Student: I want to understand which surface of this target a small binder covers, and what makes one version of the binder better than another. The target is a nuclear transport factor 2 family protein from Micrococcales, and the sequence may be just one domain of it.
Target sequence: MTDTHTPRGLAETYFLCWRRRDFTDLAPHLADEVAFDGPLASVRGREDCLEGLVGLARATTHLEVERRLVDENDVMTWFSLGVGGSEPTPVVNWCHVEDGRIRAIRVAFDPRGILAAG
The binder is an 81-residue minibinder, and this is the version everything starts from.
Starting binder sequence: SLELLKEARDYAKKTLKNVPLTDRQRAIIEAVYRLVDKAVKEGGATEQQKNVIGWLAVLVKPNVKSELAKELVRTMRKIAQ

This is the structural model for those sequences.
């Protein structure tokens, strides 16, 4: 497991859990009131966020991290994502950490390819 | 099953016609319609299609509050597993 005492380690755990399709190791490191925002959803709370992450991980057909940058409590991950066999598209994930837990997650990407995939 | 896919297609169509939707909500339900319609025409859903249907159900659930959308989500979840 990665070092969950650091913001970088928390983001690494997030993506490792996604790749493994098992979020057991991430769950205690999400804040109770974690906020997720992206072009397809706004989700609030640990339980609903985990449900979304599990669903997305099951549907993921391509996941490749290219770059990660850290500024104190903020971690930006540039990666490529394919869902349901879609062409991989670049995505930026921002994890904001407070009190050793992920408090906010924002993602930026063009969802049109994923929504068109069948 | 093919019967569940046809039900989901019908619920998606009814939701698009009868429920007030934001642009984001509409895009998600339209994606659901296209995917289930394709699966119906192919005679069933592949495992990959089932996984996407399951994920789309998770997206619909918190975003669209109507009885039609609730029926759609329930049917999609049955299709996914």
């Amino acid at each position: 497991m990665t070092d969950t005492h650091t913001p970088r380690g928390l983001a690494e755990t997030y993506f490792l859990c996604w790749r493994r399709r098992d979020f057991t190791d991430l769950a205690p490191h999400l804040a109770d009131e974690v906020a997720f925002d992206g072009p397809l959803a706004s989700v609030r709370g640990r339980e609903d966020c985990l449900e979304g992450l599990v669903g997305l991980a099951r549907a993921t057909t391509h996941l490749e991290v290219e770059r990660r940058l850290v500024d104190e409590n903020d971690v930006m991950t540039w990666f490529s994502l394919g869902v349901g066999g879609s062409e991989p598209t670049p995505v930026v994930n921002w994890c904001h950490v407070e009190d050793g837990r992920i408090r906010a997650i924002r993602v930026a990407f063009d969802p049109r390819g994923i929504l068109a995939a069948g | 099953s093919l019967e569940l896919l046809k039900e989901a297609r019908d619920y998606a169509k009814k939701t698009l016609k009868n429920v007030p939707l934001t642009d984001r909500q509409r895009a998600i339900i339209e994606a659901v319609y296209r995917l289930v319609d394709k699966a119906v025409k192919e005679g069933g859903a592949t495992e990959q299609q089932k996984n996407v249907i399951g994920w789309l159900a998770v997206l619909v659930k918190p975003n669209v509050k109507s009885e039609l959308a609730k029926e759609l989500v329930r049917t999609m979840r049955k299709i996914a597993q």
What does the covered surface look like?

Tutor: It is built from several pieces of the target. One is a strand and loop stretch from Gly38 to Val43, with Pro39, Leu40 and Ala41 in it. Another is a helix carrying Asp48, Glu51, Gly52, Gly55, Leu56, Arg58 and Ala59. Thr61 and the Val83 to Gly85 stretch add to it, and so does the segment from Ile114 to Gly118. Much of this is nonpolar, with small glycines and alanines between larger side chains, but Asp48 and Glu51 bring negative charge and Arg58 brings positive charge.

The binder meets it mostly with helices 2 and 3. In helix 3, Trp55 packs against Leu40, Gly55, Leu56, Val83 and Ile114, while Lys61 forms a salt bridge with Glu51. Arg77, in helix 4, also pairs with Glu51. Every structure and every outcome we discuss is a computer prediction, and none has been tested in the laboratory.

Student: Then the starting binder is our first reference. Take Q49R, in helix 3. Gln49 comes near the target's Gly118 but makes only slight contact. What happens with arginine there?

Tutor: The mutation is predicted to be deleterious, so the reference stays as it is. The odd part is that Arg49 gains something: its side chain hydrogen-bonds to the target backbone at Gly118. The contacts therefore don't explain the loss, and the new bond evidently doesn't secure a better prediction.

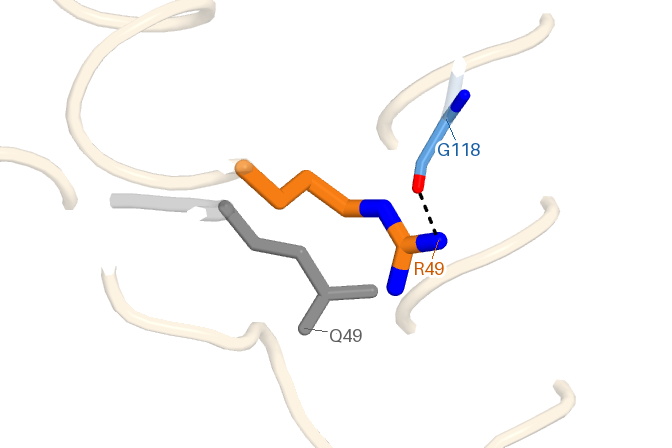
Close-up of Q49R, with the old side chain in gray, the new one in orange and the target's Gly118 in blue. Only one of the repeated predictions is pictured each time, with dashes for its possible hydrogen bonds; a bond that most other predictions lack is treated as absent in the text.

Student: Next is A31V, in helix 2. Ala31 packs against the target's Leu115. Valine is also nonpolar, just bulkier.

Tutor: Predicted affinity decreases, and the reference is unchanged. Val31 still packs against Leu115, and binder residue Ala27 now does too. Lys61 gains a salt bridge with the target's Asp48, but Gln48 loses its hydrogen bond to the backbone of Gly84. One plausible reading is that the extra bulk fits less comfortably at this position than alanine's small side chain.

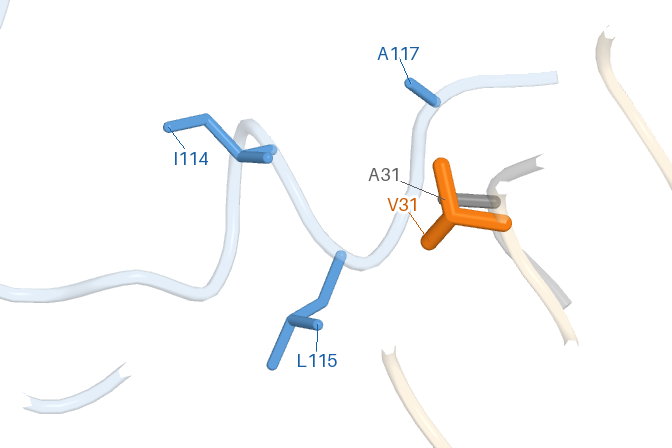
Close-up of A31V, shown with the target's Ile114, Leu115 and Ala117.

Student: What about L56F, in helix 3? Leu56 of the binder, not to be confused with the target's own Leu56, has no steady contact with the target.

Tutor: This mutation is predicted to be advantageous, and the L56F mutant becomes the new reference. Phe56 packs against the target's Ile114, where the leucine made no lasting contact. The likely reason is size and polarity: a larger nonpolar side chain can cover a nonpolar residue that the smaller one left alone.

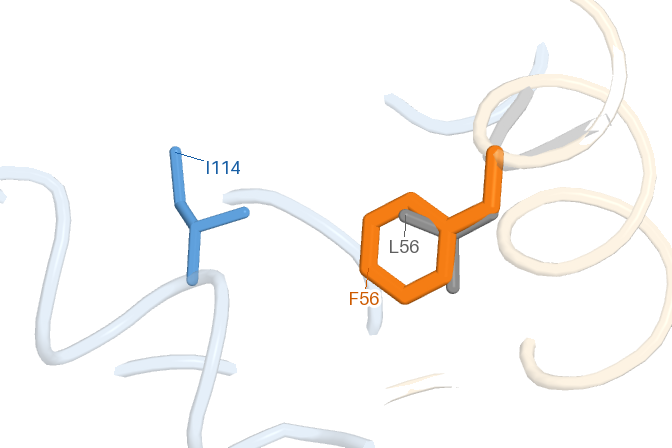
Close-up of L56F, shown with the target's Ile114.

Student: Working from that mutant, consider N51D in helix 3. The Asn51 side chain hydrogen-bonds to the backbone of the target's Arg58, and it packs against Arg58 and Ala59.

Tutor: That one is predicted to be neutral, so the reference is kept. Asp51 still packs against Arg58 and Ala59, but the hydrogen bond is gone. Perhaps the negative charge of aspartate, placed near the positive Arg58, makes up for the missing bond.

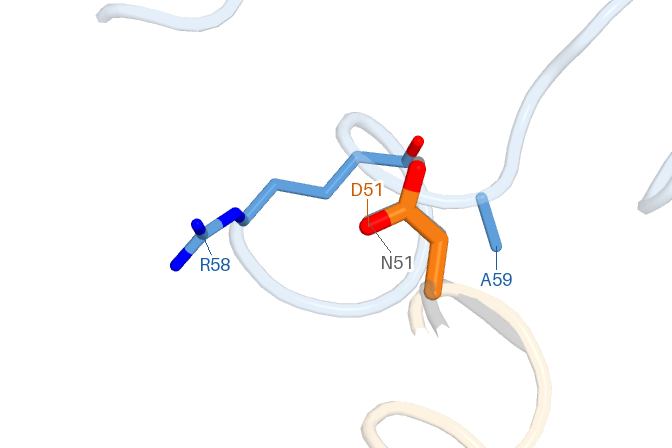
Close-up of N51D, shown with the target's Arg58 and Ala59.

Student: P62M is further along helix 3. Pro62 makes no steady contact with the target. Does methionine change that?

Tutor: It does, and the mutation is predicted to improve binding. The reference now carries both L56F and P62M. Met62 packs against the target's Val43 and Asp48, while Asn51 gives up its packing on Ala59. Methionine's longer nonpolar side chain probably lets it reach Val43, which proline did not.

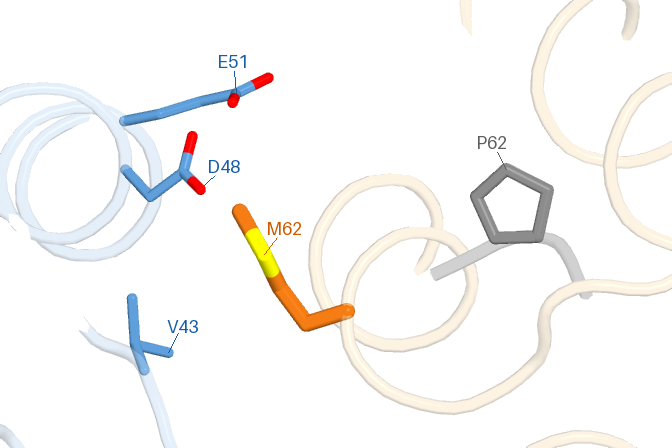
Close-up of P62M, with the old binder laid onto the new pose, shown with the target's Val43, Asp48 and Glu51.

Student: With that double mutant as the reference, look at L59I in helix 3. Leu59 packs against the target's Leu40, and isoleucine is the same size with a different shape.

Tutor: It is predicted to be tolerated, with affinity about level, and the reference does not change. Ile59 keeps the packing on Leu40. That fits the chemistry: one nonpolar side chain has replaced another of equal size.

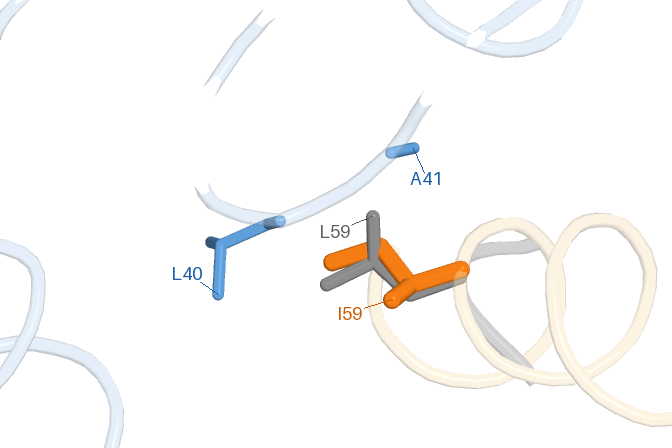
Close-up of L59I, shown with the target's Leu40 and Ala41.

Student: Now W55F. In the reference, Trp55 packs against six target residues: Leu40, Gly55, Leu56, Ala59, Val83 and Ile114. Phenylalanine is smaller.

Tutor: Even so, predicted affinity barely moves, and the reference stands. Phe55 holds on to Gly55, Leu56 and Ala59 but loses Leu40, Val83 and Ile114. Elsewhere, Lys61 adds packing on Glu51. The contacts that survive may be the ones that matter most here, and an aromatic ring of either size can make them.

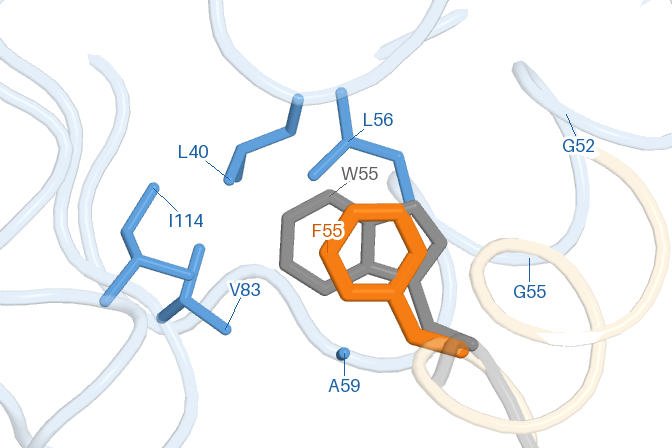
Close-up of W55F, shown with the target's Leu40, Gly52, Gly55, Leu56, Ala59, Val83 and Ile114.

Student: And W55Y, at the same position? Tyrosine keeps a ring but adds a hydroxyl group to a surface that is largely nonpolar.

Tutor: The Y mutant is also expected to bind about as well as the reference, which is retained. Tyr55 packs against the same three residues as phenylalanine did, Gly55, Leu56 and Ala59, and Asn51 regains its packing on Ala59. The hydroxyl seems to carry no clear cost, which again suggests that an aromatic ring is enough.

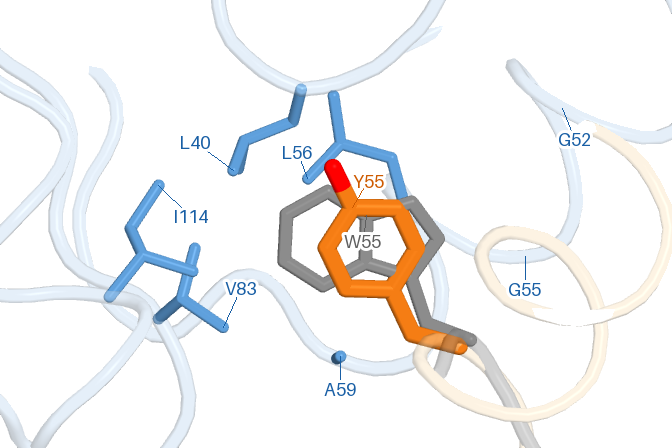
Close-up of W55Y, shown with the target's Leu40, Gly52, Gly55, Leu56, Ala59, Val83 and Ile114.

Student: A39I is in helix 2, where Ala39 has no steady contact with the target. Can a change there matter?

Tutor: Overall it is predicted to be neutral, and the reference remains. Ile39 makes no steady contact either, though the modelled contacts around it shift. Gln49 now packs against Gly118, Asn51 against Ala59 and Val52 against Ala117. Against that, Arg34 loses its hydrogen bond to the backbone of Leu115, and Phe56 loses Ile114. These gains and losses may simply cancel.

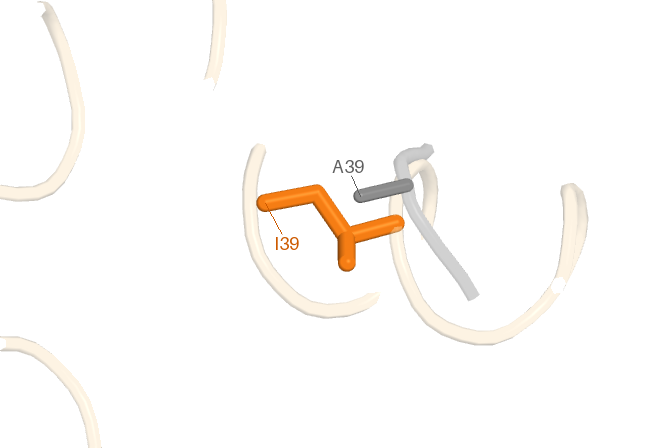
Close-up of A39I, where no target residue is close enough to be drawn.

Student: For V58N we return to helix 3. Val58 packs against the target's Glu51, and asparagine is similar in size but polar.

Tutor: This mutant is expected to be a weaker binder, so the reference is not replaced. Asn58 lies near Glu51, Gly52 and Gly55 but touches them only lightly. Met62 also shifts, trading Asp48 for Ala41. A likely cause is that the polar side chain gives up nonpolar packing that valine provided.

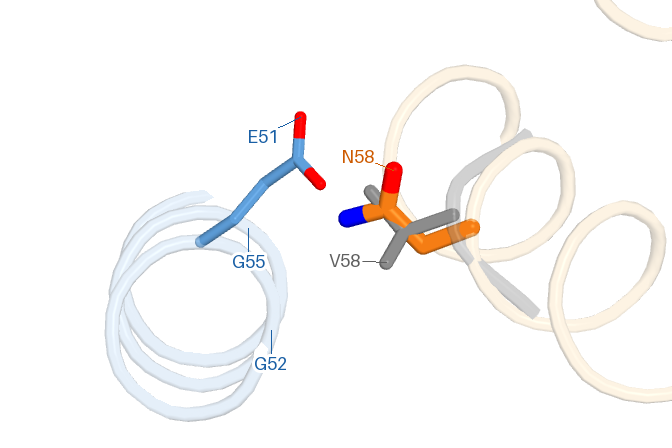
Close-up of V58N, shown with the target's Glu51, Gly52 and Gly55.

Student: E71A removes a negative charge in helix 4. Glu71 has no steady contact with the target.

Tutor: Predicted affinity stays about the same, and so does the reference. Ala71 makes no steady contact either. A position this detached from the target probably has little direct say in binding.

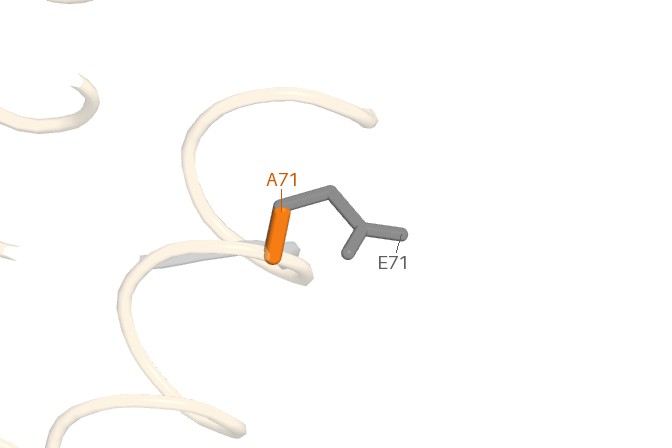
Close-up of E71A, where no target residue is close enough to be drawn.

Student: K61E reverses a charge in helix 3. Lys61 forms a salt bridge with the target's Glu51.

Tutor: The mutation is predicted to be severely damaging, and the reference is left alone. Glu61 sits close to Glu51, so an attraction between opposite charges becomes a clash of like ones. Repulsion is the natural explanation for so large a drop.

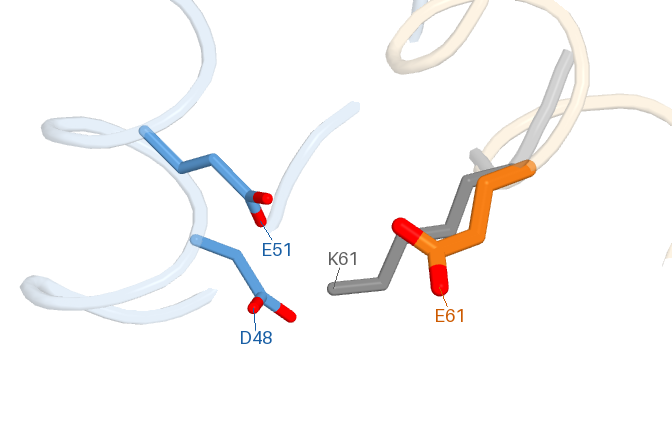
Close-up of K61E, shown with the target's Asp48 and Glu51.

Student: K38M also removes a lysine, this time in helix 2. Lys38 has only slight contact with the target's Gly118.

Tutor: Here too predicted affinity decreases sharply, and the reference holds. The modelling does not settle on a reliable way for this mutant to sit on the target, so there are no new contacts to interpret. Lys38's own slight contact doesn't account for such a large effect, and the cause stays open.

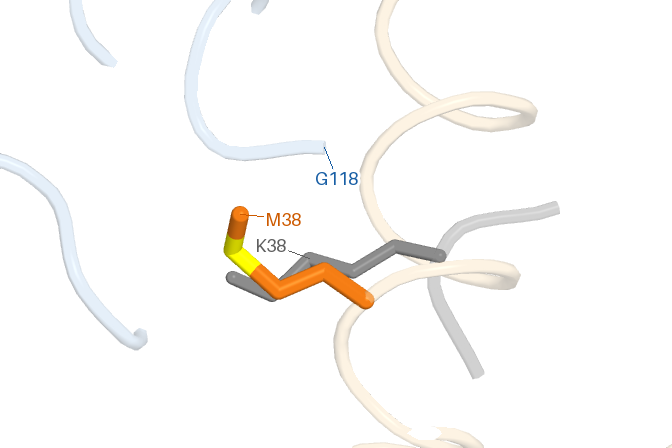
Close-up of K38M, with the variant laid onto the earlier design's pose, shown with the target's Gly118.

Student: R34T, in helix 2, shortens a residue that looks busy. The Arg34 side chain hydrogen-bonds to the backbone of the target's Leu115 and packs against Gly118.

Tutor: Yet it is predicted to be tolerated, with no clear change, and the reference carries on. Thr34 makes no steady contact with the target, and Phe56 loses its packing on Ile114. The contacts alone would suggest a cost, so they don't explain this result. Arg34's interactions may contribute less than they appear to.

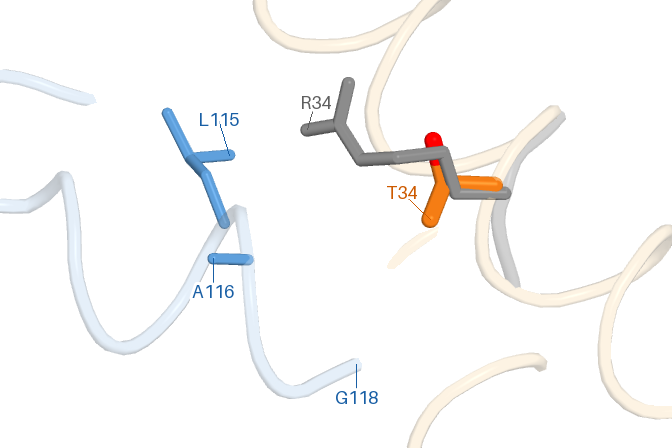
Close-up of R34T, shown with the target's Leu115, Ala116 and Gly118.

Student: Then L59F, back at a position we have seen. Leu59 packs against Leu40, and phenylalanine is larger and aromatic.

Tutor: It is predicted to impair binding badly, so the reference stays put. On paper the contacts grow: Phe59 packs against both Leu40 and Ala41, Asn51 touches Ala59, Val58 touches Gly52, and Lys61 gains a salt bridge with Asp48. Trp55, however, loses Leu40. The ring may be too large for this spot, since isoleucine, no bigger than leucine, was tolerated.

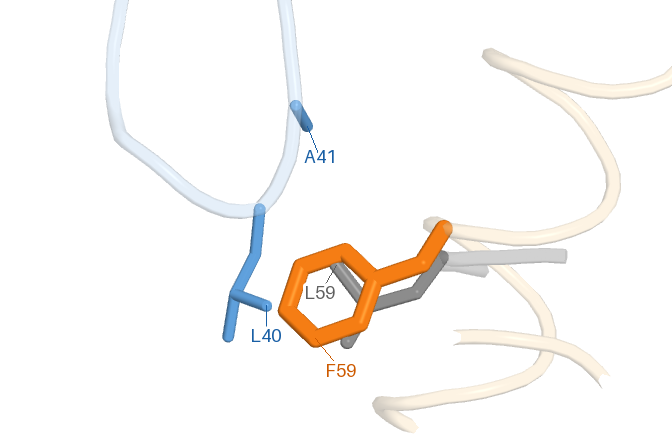
Close-up of L59F, shown with the target's Leu40 and Ala41.

Student: And Q48S, in helix 3? Gln48 packs against the target's Thr61 and Gly84.

Tutor: The change is predicted to be neutral, and the reference is unaltered. Ser48 is shorter and keeps only a light touch on Gly84. The packing that glutamine supplied probably adds little.

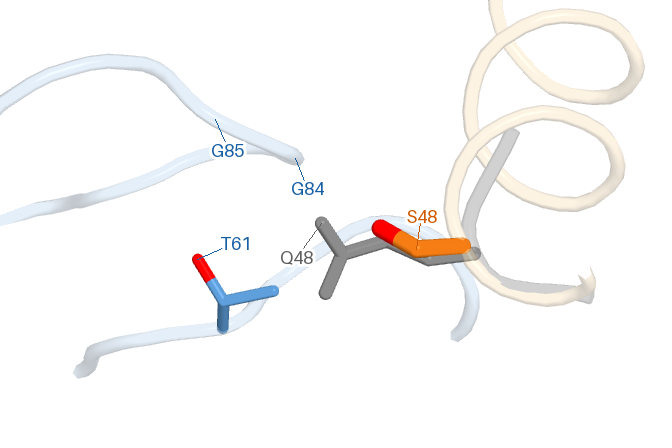
Close-up of Q48S, shown with the target's Thr61, Gly84 and Gly85.

Student: So where does that leave the best design?

Tutor: The overall best is the reference carrying L56F and P62M, and it is predicted to be a far stronger binder than the starting version. Each mutation was tried singly on the reference of its moment, so each has its own predicted gain.
Final binder sequence: SLELLKEARDYAKKTLKNVPLTDRQRAIIEAVYRLVDKAVKEGGATEQQKNVIGWFAVLVKMNVKSELAKELVRTMRKIAQ

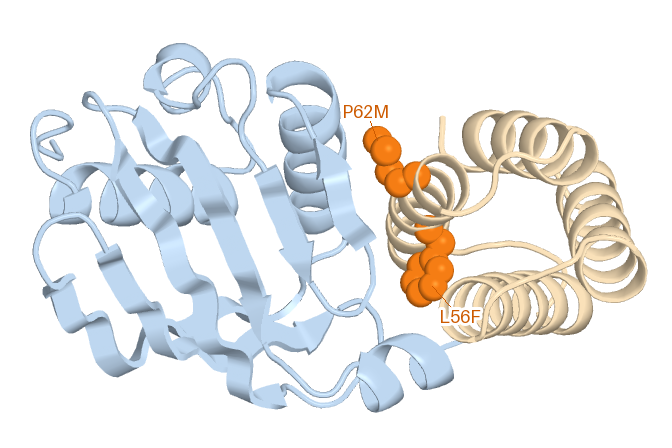
The whole final complex, with the target in pale blue, the binder in pale orange, and the side chains that differ from the start as orange spheres.

Student: What, then, does this target want from a binder?

Tutor: The predictions favor a mostly nonpolar helix 3 with a positive charge facing Glu51. Position 61 should not be negative: lysine pairs with Glu51, and glutamate is strongly damaging. Arg77 makes the same kind of pairing, though no mutation tests it.

Around that charge, nonpolar side chains of the right size do the work. Position 56 favors phenylalanine over leucine, against Ile114, and position 62 favors methionine over proline, near Val43. Position 55 accepts tryptophan, phenylalanine or tyrosine, so an aromatic ring suits it; nothing without a ring was tried. Position 59 takes leucine or isoleucine against Leu40, but not phenylalanine. Position 58 prefers valine to polar asparagine, and position 31, facing Leu115, prefers alanine to valine.

Other positions look forgiving, at least for the changes tried: serine at 48, aspartate at 51 and threonine at 34 all hold level, despite losing contacts. Two warnings remain unexplained, arginine at 49 and methionine at 38, and both are best avoided. The broader lesson is to avoid judging a mutation by its contacts alone. Q49R and L59F both gain some and are still predicted to bind worse, so fit and charge deserve as much attention as reach.